The starting design was a 114-residue nanobody modelled against an EthD domain-containing protein from Pleosporales. Structures and binding outcomes alike were computed, not measured.

Target: MSTQSVAIVVAYPSTHPETSEPLQFNMSYYLSHHLPLIERVWAPYGLQSWSINEFQNPCPLTGKTPPYLVQATVYFDTLENFRIALEKAVAETGPDLENFSNVQPVVWVGGEKGTGVVEGVVQ

Starting design: DVQLQESGGGLVQAGGSLRLSCAASGSTVRFFSMGWWRQAPGKEREFVARIWGDGFTELADSVKGRFTISIDSAENTLALQMNRLKPEDTAVYYCFALSYFRYWGQGTQVTVSS

Structure prediction before any mutation:
Amino acid sequence: MSTQSVAIVVAYPSTHPETSEPLQFNMSYYLSHHLPLIERVWAPYGLQSWSINEFQNPCPLTGKTPPYLVQATVYFDTLENFRIALEKAVAETGPDLENFSNVQPVVWVGGEKGTGVVEGVVQ
Amino acid sequence: DVQLQESGGGLVQAGGSLRLSCAASGSTVRFFSMGWWRQAPGKEREFVARIWGDGFTELADSVKGRFTISIDSAENTLALQMNRLKPEDTAVYYCFALSYFRYWGQGTQVTVSS
Repeated sequence: MSTQSVAIVVAYPSTHPETSEPLQFNMSYYLSHHLPLIERVWAPYGLQSWSINEFQNPCPLTGKTPPYLVQATVYFDTLENFRIALEKAVAETGPDLENFSNVQPVVWVGGEKGTGVVEGVVQ
Repeated sequence: DVQLQESGGGLVQAGGSLRLSCAASGSTVRFFSMGWWRQAPGKEREFVARIWGDGFTELADSVKGRFTISIDSAENTLALQMNRLKPEDTAVYYCFALSYFRYWGQGTQVTVSS
């Protein structure tokens, strides 16, 4: 039985909050350089997994620009360990931000309240 | 650009009190934590106190019961109340803040005379 993990959501706004410039996000660099860096420096402090979503712009359902265009979710065993990871690694992870994003992300902390898998396959 | 400005340092007699302040300017960046480190002449920089955004605090053993850390989240202003000061508390006190970057202030001198 695994313990409940802590979800850290890192989301990149679609525009810069001060300049109103559109987000310029290098997804290739993010996936091939930044996330390996994150794994290397955070894994010793309880990083469990991560997922990345890129949102379509404009949204195909609403025709509008989403407020965020990229969202990372990282999972840690505890919030205390995430605090340690952040402090220990900020000197390496912070400077890398400018290599993939012109906008700083926003962050919040959560956890899963439920999961489910729909059984069966329909053709 | 983020700037951290310390104030409130100075000379005080042993047993006295000082209140340090640290104000952040230059951006609307919200910090995950803020705190204080200190460095005495000829010694390594050492942790003093830290407060996280949810109010969780950590203090070094050497200052527990004497120092209190607080933050005014509306003004991004950090305070360190230092009571019952001892000569060994003499140091340059550096404010720090942590977000996606770590920021340091320039330091403020605290001198405790016996």

Residues are numbered sequentially along each chain, not by an antibody scheme. In the binder's CDR2, R50 and D54 formed salt bridges with the target's helical E87 and R83, while W52 lay against both and F56 against R83. From CDR1, F32 touched the target's L86 and V107. In CDR3, L98 and R102 met the target around E87 and V90, Y100 rested on its P105, and F101 on its G94 and L97.

Round 1 combined F32L in CDR1 with Y100F and F101K in CDR3, and predicted affinity rose. Without the hydroxyl, the ring at 100 reached beyond the target's P105 to V10, L86 and V107, a nonpolar patch that plausibly suits phenylalanine. K101 traded the target's L97 for Q104 and a salt bridge with E98. L32 only grazed the old partners of F32, while the binder's S27 and T28 gained hydrogen bonds to the target's E18. All three swaps were kept, their separate contributions unknown.

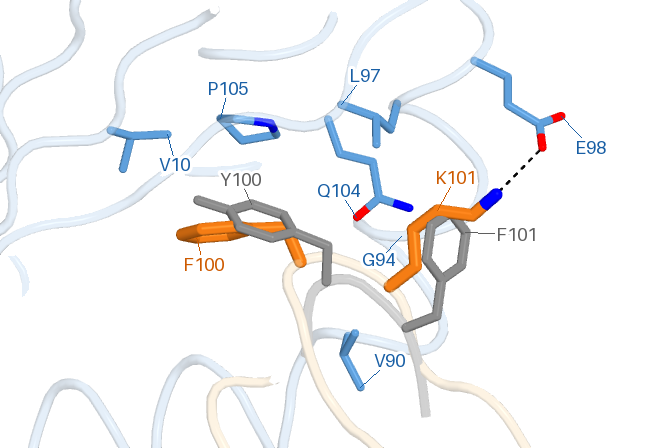
Y100F and F101K near the target's V10, E98 and P105, with old side chains in gray, new ones in orange and target residues in blue. These views use one predicted model apiece and draw its polar contacts as dashes; the discussion ignores those that don't recur across predictions.

Round 2 tried R30L in CDR1 with S99T and R102L in CDR3, and predicted binding was essentially unchanged. Position 30 had no steady partner either way, and T99 preserved serine's hydrogen bond to the target's Q104. L102 stayed on the target's V90 but gave up arginine's salt bridge with E87, suggesting that this pairing was dispensable. The swaps were not kept.

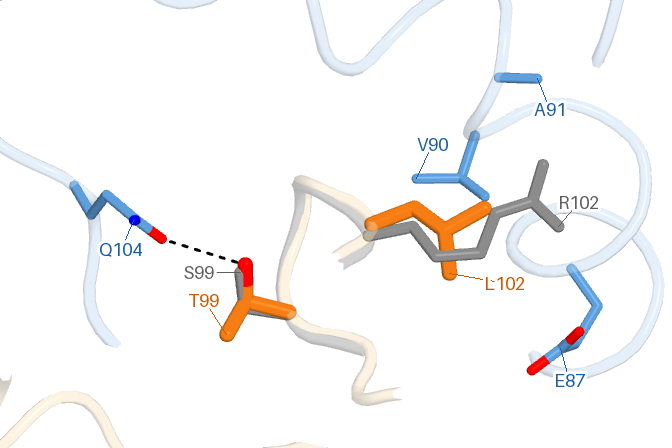
R102L and S99T beside the target's E87, V90 and Q104.

In round 3, S27D, W52R and K101T, one in each CDR, were predicted to weaken binding greatly. R52 gained a salt bridge with the target's E80 but put a positive charge beside R83, where tryptophan had packed without repulsion. The shorter T101 lost the target's Q104 and E98. D27 held the target's E18 through a backbone hydrogen bond, but the binder's T28 lost contact with it.

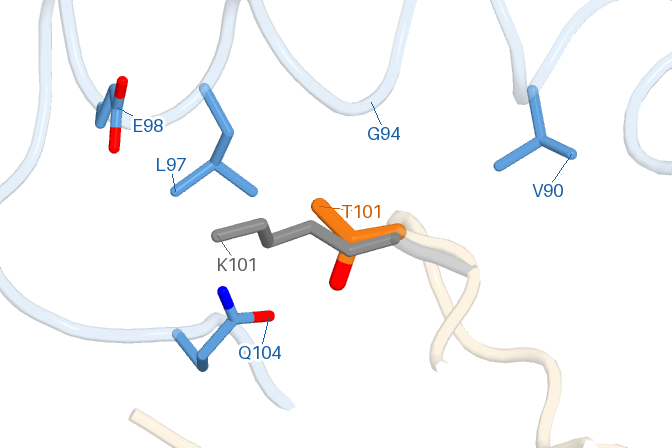
K101T with the target's G94, E98 and Q104.

Round 4 brought F56E, K101Q and R102N, which left predicted affinity about level and were set aside. E56 paired with the target's R83 but approached the like-charged E80. Q101 replaced the salt bridge with hydrogen bonds to the target's Q104 and G94 backbone, so a long polar side chain may suffice there. N102 kept the target's V90 and lost the E87 bridge.

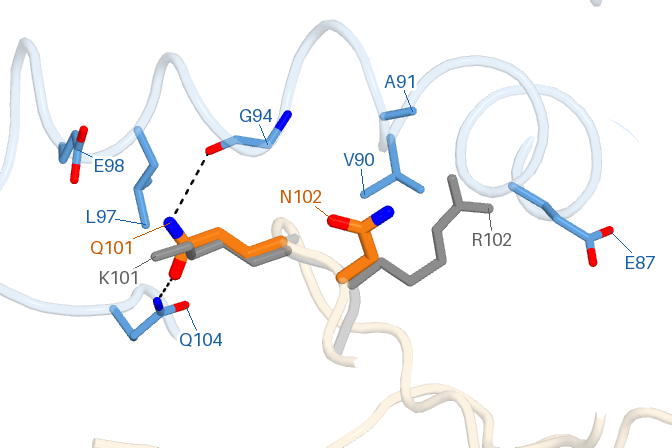
K101Q and R102N among the target's E87, V90, G94 and Q104.

The swaps of round 5, T28N, R50L and W52F, were predicted to destabilize the complex severely. No reliable pose emerged, so only the old contacts offer clues. Leucine could not reproduce R50's salt bridge with the target's E87, phenylalanine offered R83 a smaller ring, and asparagine may have disturbed T28's hydrogen bonds to E18.

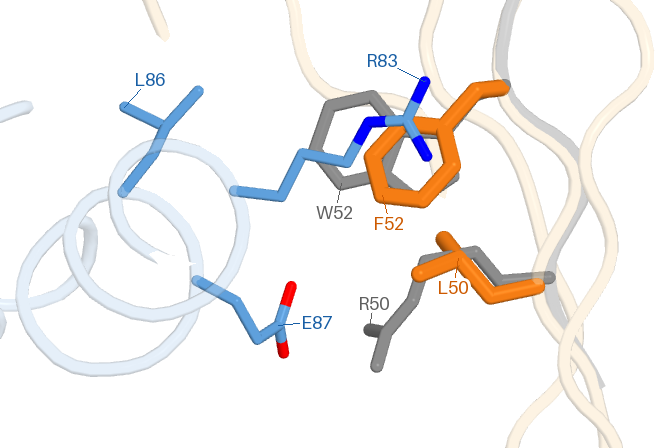
W52F and R50L laid onto the earlier pose, by the target's R83 and E87.

Round 6, with S27N, D54E and Y103F, gave what was expected to be a much weaker binder. Each conservative swap cost a polar interaction. N27 touched the target's E18 without hydrogen bonding, the longer E54 lost the R83 salt bridge, and F103 in CDR3 lacked the hydroxyl that had bonded to the target's Q104.

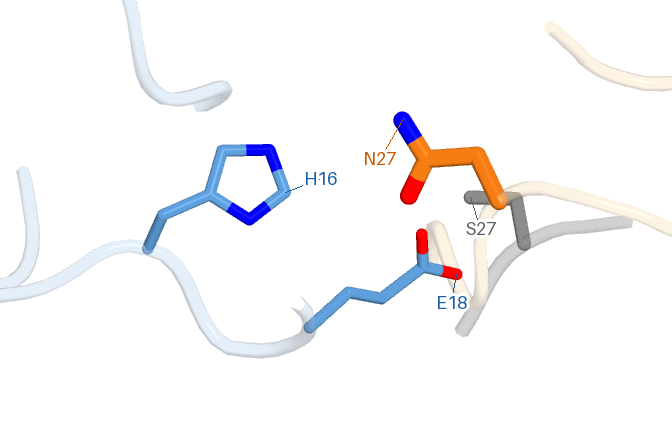
S27N next to the target's H16 and E18.

With L32Y, L98R and F100L in round 7, predicted affinity fell sharply, and the binder could not be placed with confidence. Arginine brought charge where leucine had covered the target's nonpolar L86 and V90, and L100 removed the ring from the neighbouring patch. Either could have been costly, as could the added bulk at 32.

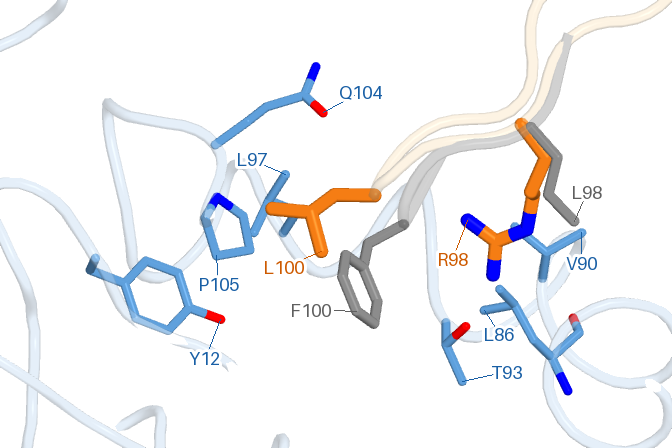
F100L and L98R superimposed on the earlier pose, near the target's L86, V90 and P105.

Round 8 placed S99F, F100W and R102Y in CDR3, a combination expected to hurt considerably. W100 reached the same target residues as phenylalanine, but F99 could not hydrogen bond to the target's Q104, and Y102 kept V90 without the E87 bridge. The binder's K101 also lost its salt bridge, perhaps because the larger rings shifted the loop.

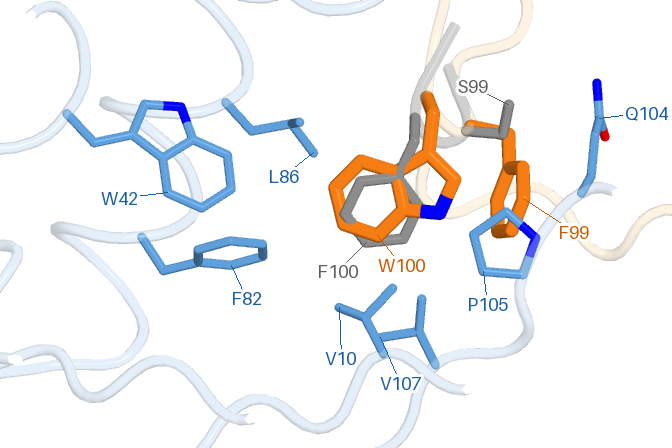
F100W and S99F with the target's V10, L86, Q104 and V107.

In round 9, S99A and K101H were predicted to weaken binding. Alanine removed the hydroxyl that bonded to the target's Q104, and histidine merely brushed the region around G94, losing Q104 and E98. The binder's Y103 let go of Q104 too, so the loss of polar contacts there was a plausible cause.

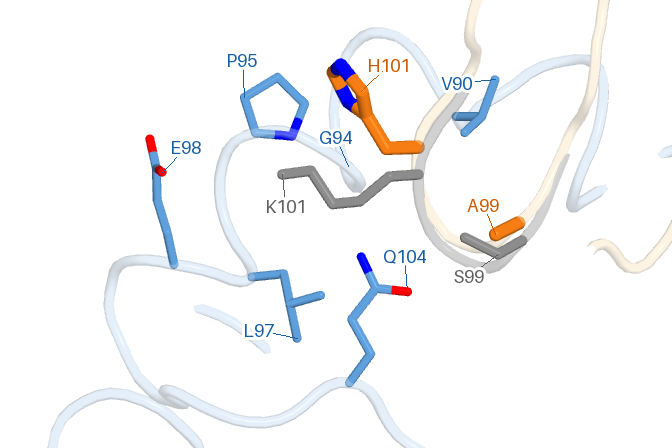
K101H and S99A near the target's G94, E98 and Q104.

S27E, L98R and F100Y, in round 10, were predicted to destabilize the complex markedly and yielded no dependable pose. Glutamate put a negative charge where serine had bonded to the target's acidic E18, while the other two swaps added charge and a hydroxyl to nonpolar contacts.

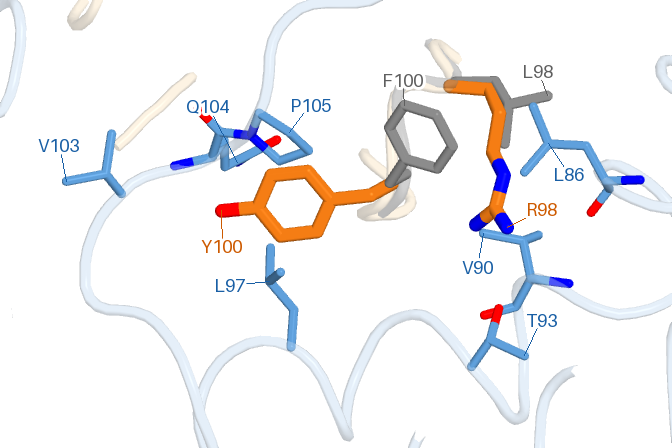
F100Y and L98R overlaid on the earlier pose, with the target's L86, V90 and P105.

Round 11 joined S33A in CDR1 to S99T and R102L, and was predicted to strengthen binding. As in round 2, T99 bonded to the target's Q104 and L102 lay on V90. The difference was S33A in place of R30L, yet position 33 had no steady target contact before or after, so the contacts did not explain the gain. This became the best design so far.

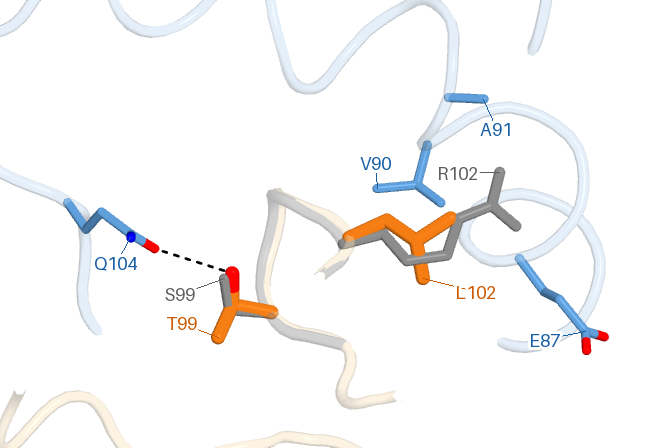
R102L and S99T against the target's E87, V90 and Q104.

Predicted affinity dropped steeply in round 12, with S27P and T99D. Both swaps removed hydroxyl groups, and the hydrogen bonds to the target's E18 and Q104 went with them. The binder's V29 and K101 also left Q104, and its F100 lost a contact with the target's F82, suggesting a wider loosening.

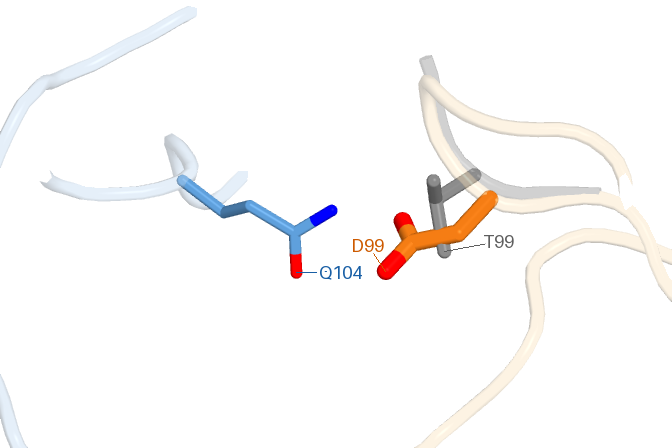
T99D beside the target's Q104.

Round 13 introduced S27M, D54Y and F56Y, which were expected to hurt. Y56 stayed against the target's R83, but the neutral Y54 could not replace aspartate's salt bridge. Methionine hardly reached the target's E18, and the binder's T28 kept close to that residue but no longer hydrogen bonded to it.

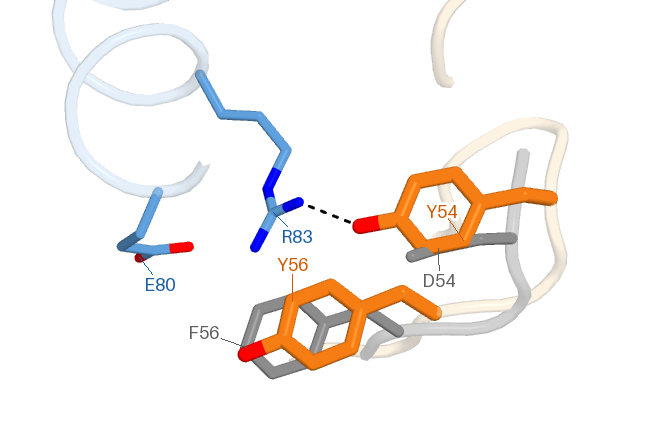
F56Y and D54Y near the target's E80 and R83.

In round 14, F56V and E58D in CDR2 produced what was expected to be a stronger binder. Valine still touched the target's R83, so a ring seemed unnecessary at 56. The shorter D58 withdrew a negative charge from beside the target's E80, probably easing repulsion, although neither swap was tested alone. Both were carried forward.

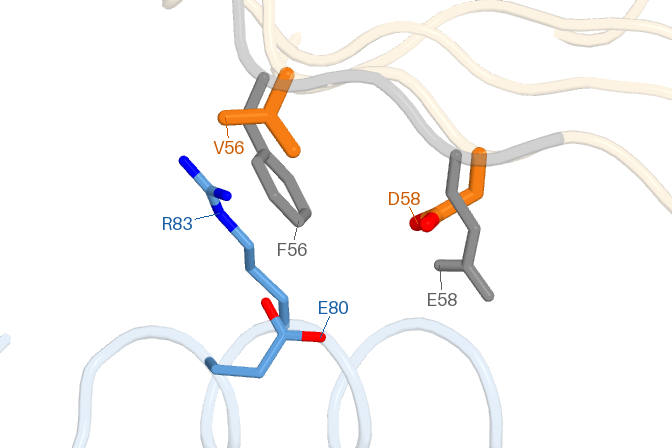
F56V and E58D by the target's E80 and R83.

Round 15 made V29D, R50T and T99L, for a large predicted weakening of binding and no trustworthy pose. Threonine could not supply R50's salt bridge with the target's E87. The other swaps altered two partners of the target's Q104, charging the one that had packed and stripping the hydroxyl from the one that had hydrogen bonded.

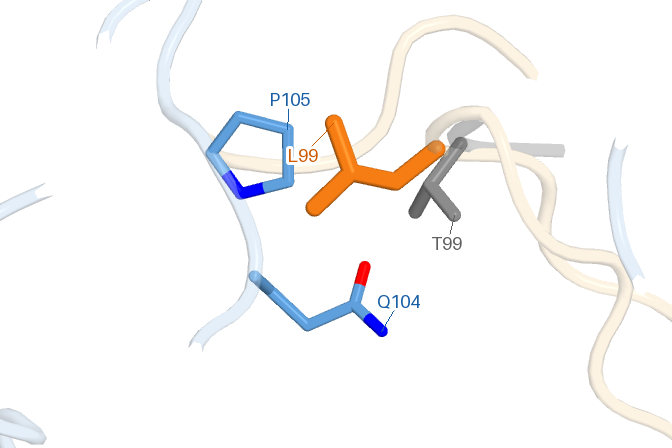
T99L placed on the earlier pose, near the target's Q104 and P105.

With T99S and F100Y in round 16, predicted affinity fell. Serine retained the hydrogen bond to the target's Q104. Tyrosine gained one to the target's H34 and touched L97, but left F82, L86 and V107. The new polar contact apparently did not repay the lost nonpolar packing, though T99S may have contributed.

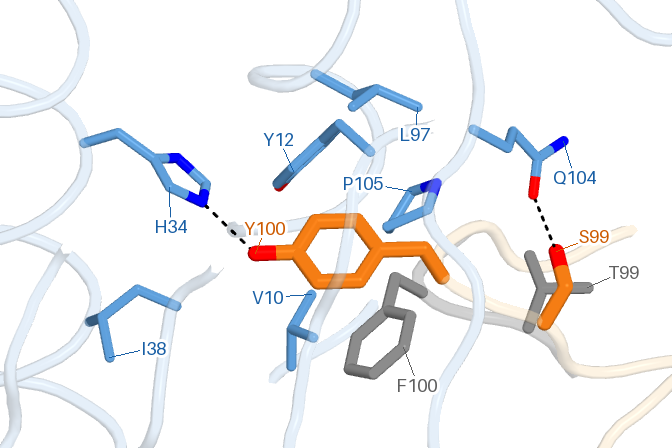
F100Y and T99S with the target's V10, H34, L97 and Q104.

Round 17 changed CDR3 by L98I, F100V and K101F, and was predicted to destabilize the complex badly. The pose was too uncertain to read. Valine was probably too small to span the target's patch from F82 to V107, isoleucine altered the shape facing L86 and V90, and F101 removed a long polar side chain from beside Q104.

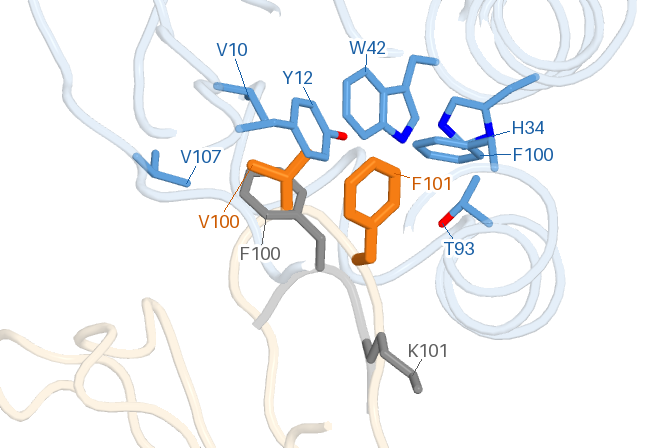
F100V and K101F set on the earlier pose, near the target's V10, W42 and V107.

G26Y, F100H and Y103R, in round 18, were expected to make a far weaker binder, again without a credible pose. Histidine offered a polar ring to the nonpolar patch, arginine replaced the tyrosine bonded to the target's Q104, and Y26 added bulk where glycine had skimmed E18.

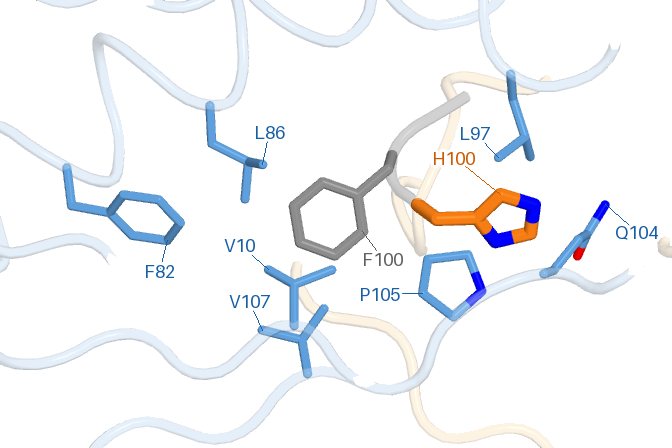
F100H mapped onto the earlier pose, among the target's V10, F82, L86 and V107.

Round 19 tried V29E, R30N and T57I, which were predicted to weaken binding. E29 lost valine's packing on the target's Q104, N30 made only glancing contacts nearby, and position 57 in CDR2 remained without a partner. The binder's T28 lost its hydrogen bonds to the target's E18, hinting that CDR1 had moved.

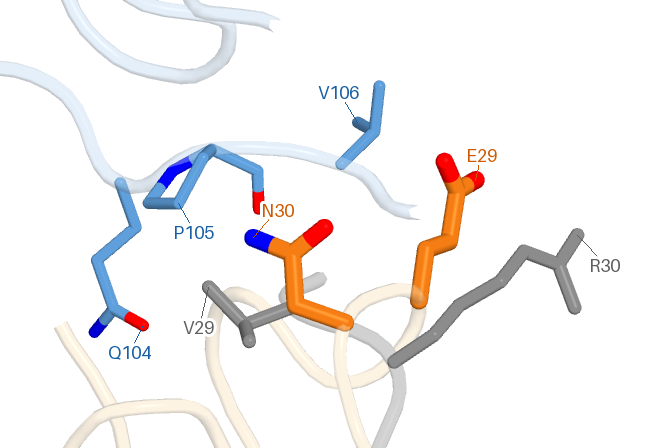
V29E and R30N near the target's Q104, P105 and V106.

The best design overall came from round 14 and carried F32L, S33A, F56V, E58D, S99T, Y100F, F101K and R102L. It was predicted to bind much more strongly than the start, with moderate confidence in the modelled interface.

Final design: DVQLQESGGGLVQAGGSLRLSCAASGSTVRFLAMGWWRQAPGKEREFVARIWGDGVTDLADSVKGRFTISIDSAENTLALQMNRLKPEDTAVYYCFALTFKLYWGQGTQVTVSS

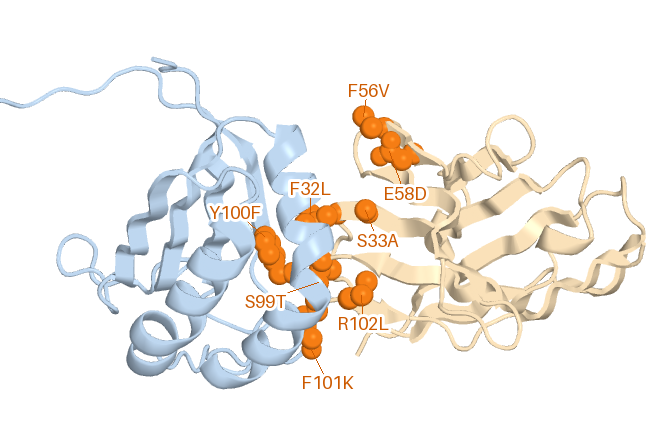
The whole final complex, with the target in pale blue, the binder in pale orange and side chains that differ from the start as orange spheres.

Although swaps always came in groups, the predictions favored a consistent pattern. At the centre, they favored phenylalanine at binder position 100, against the target's V10, F82, L86, P105 and V107, with leucines at 98 and 102 covering V90. Around the target's Q104 they favored valine at 29, a small hydroxyl side chain at 99, a long polar one at 101 and tyrosine at 103. The binder's S27 and T28 supplied hydrogen bonds to the target's E18, while R50 and D54, flanking W52, matched the charges of its E87 and R83. Valine sufficed at 56, alongside a short aspartate at 58. The predictions argued against charge at 98, smaller, larger or more polar residues at 100, like charges beside the target's R83 or E18, and losing the hydroxyls at 27, 99 and 103.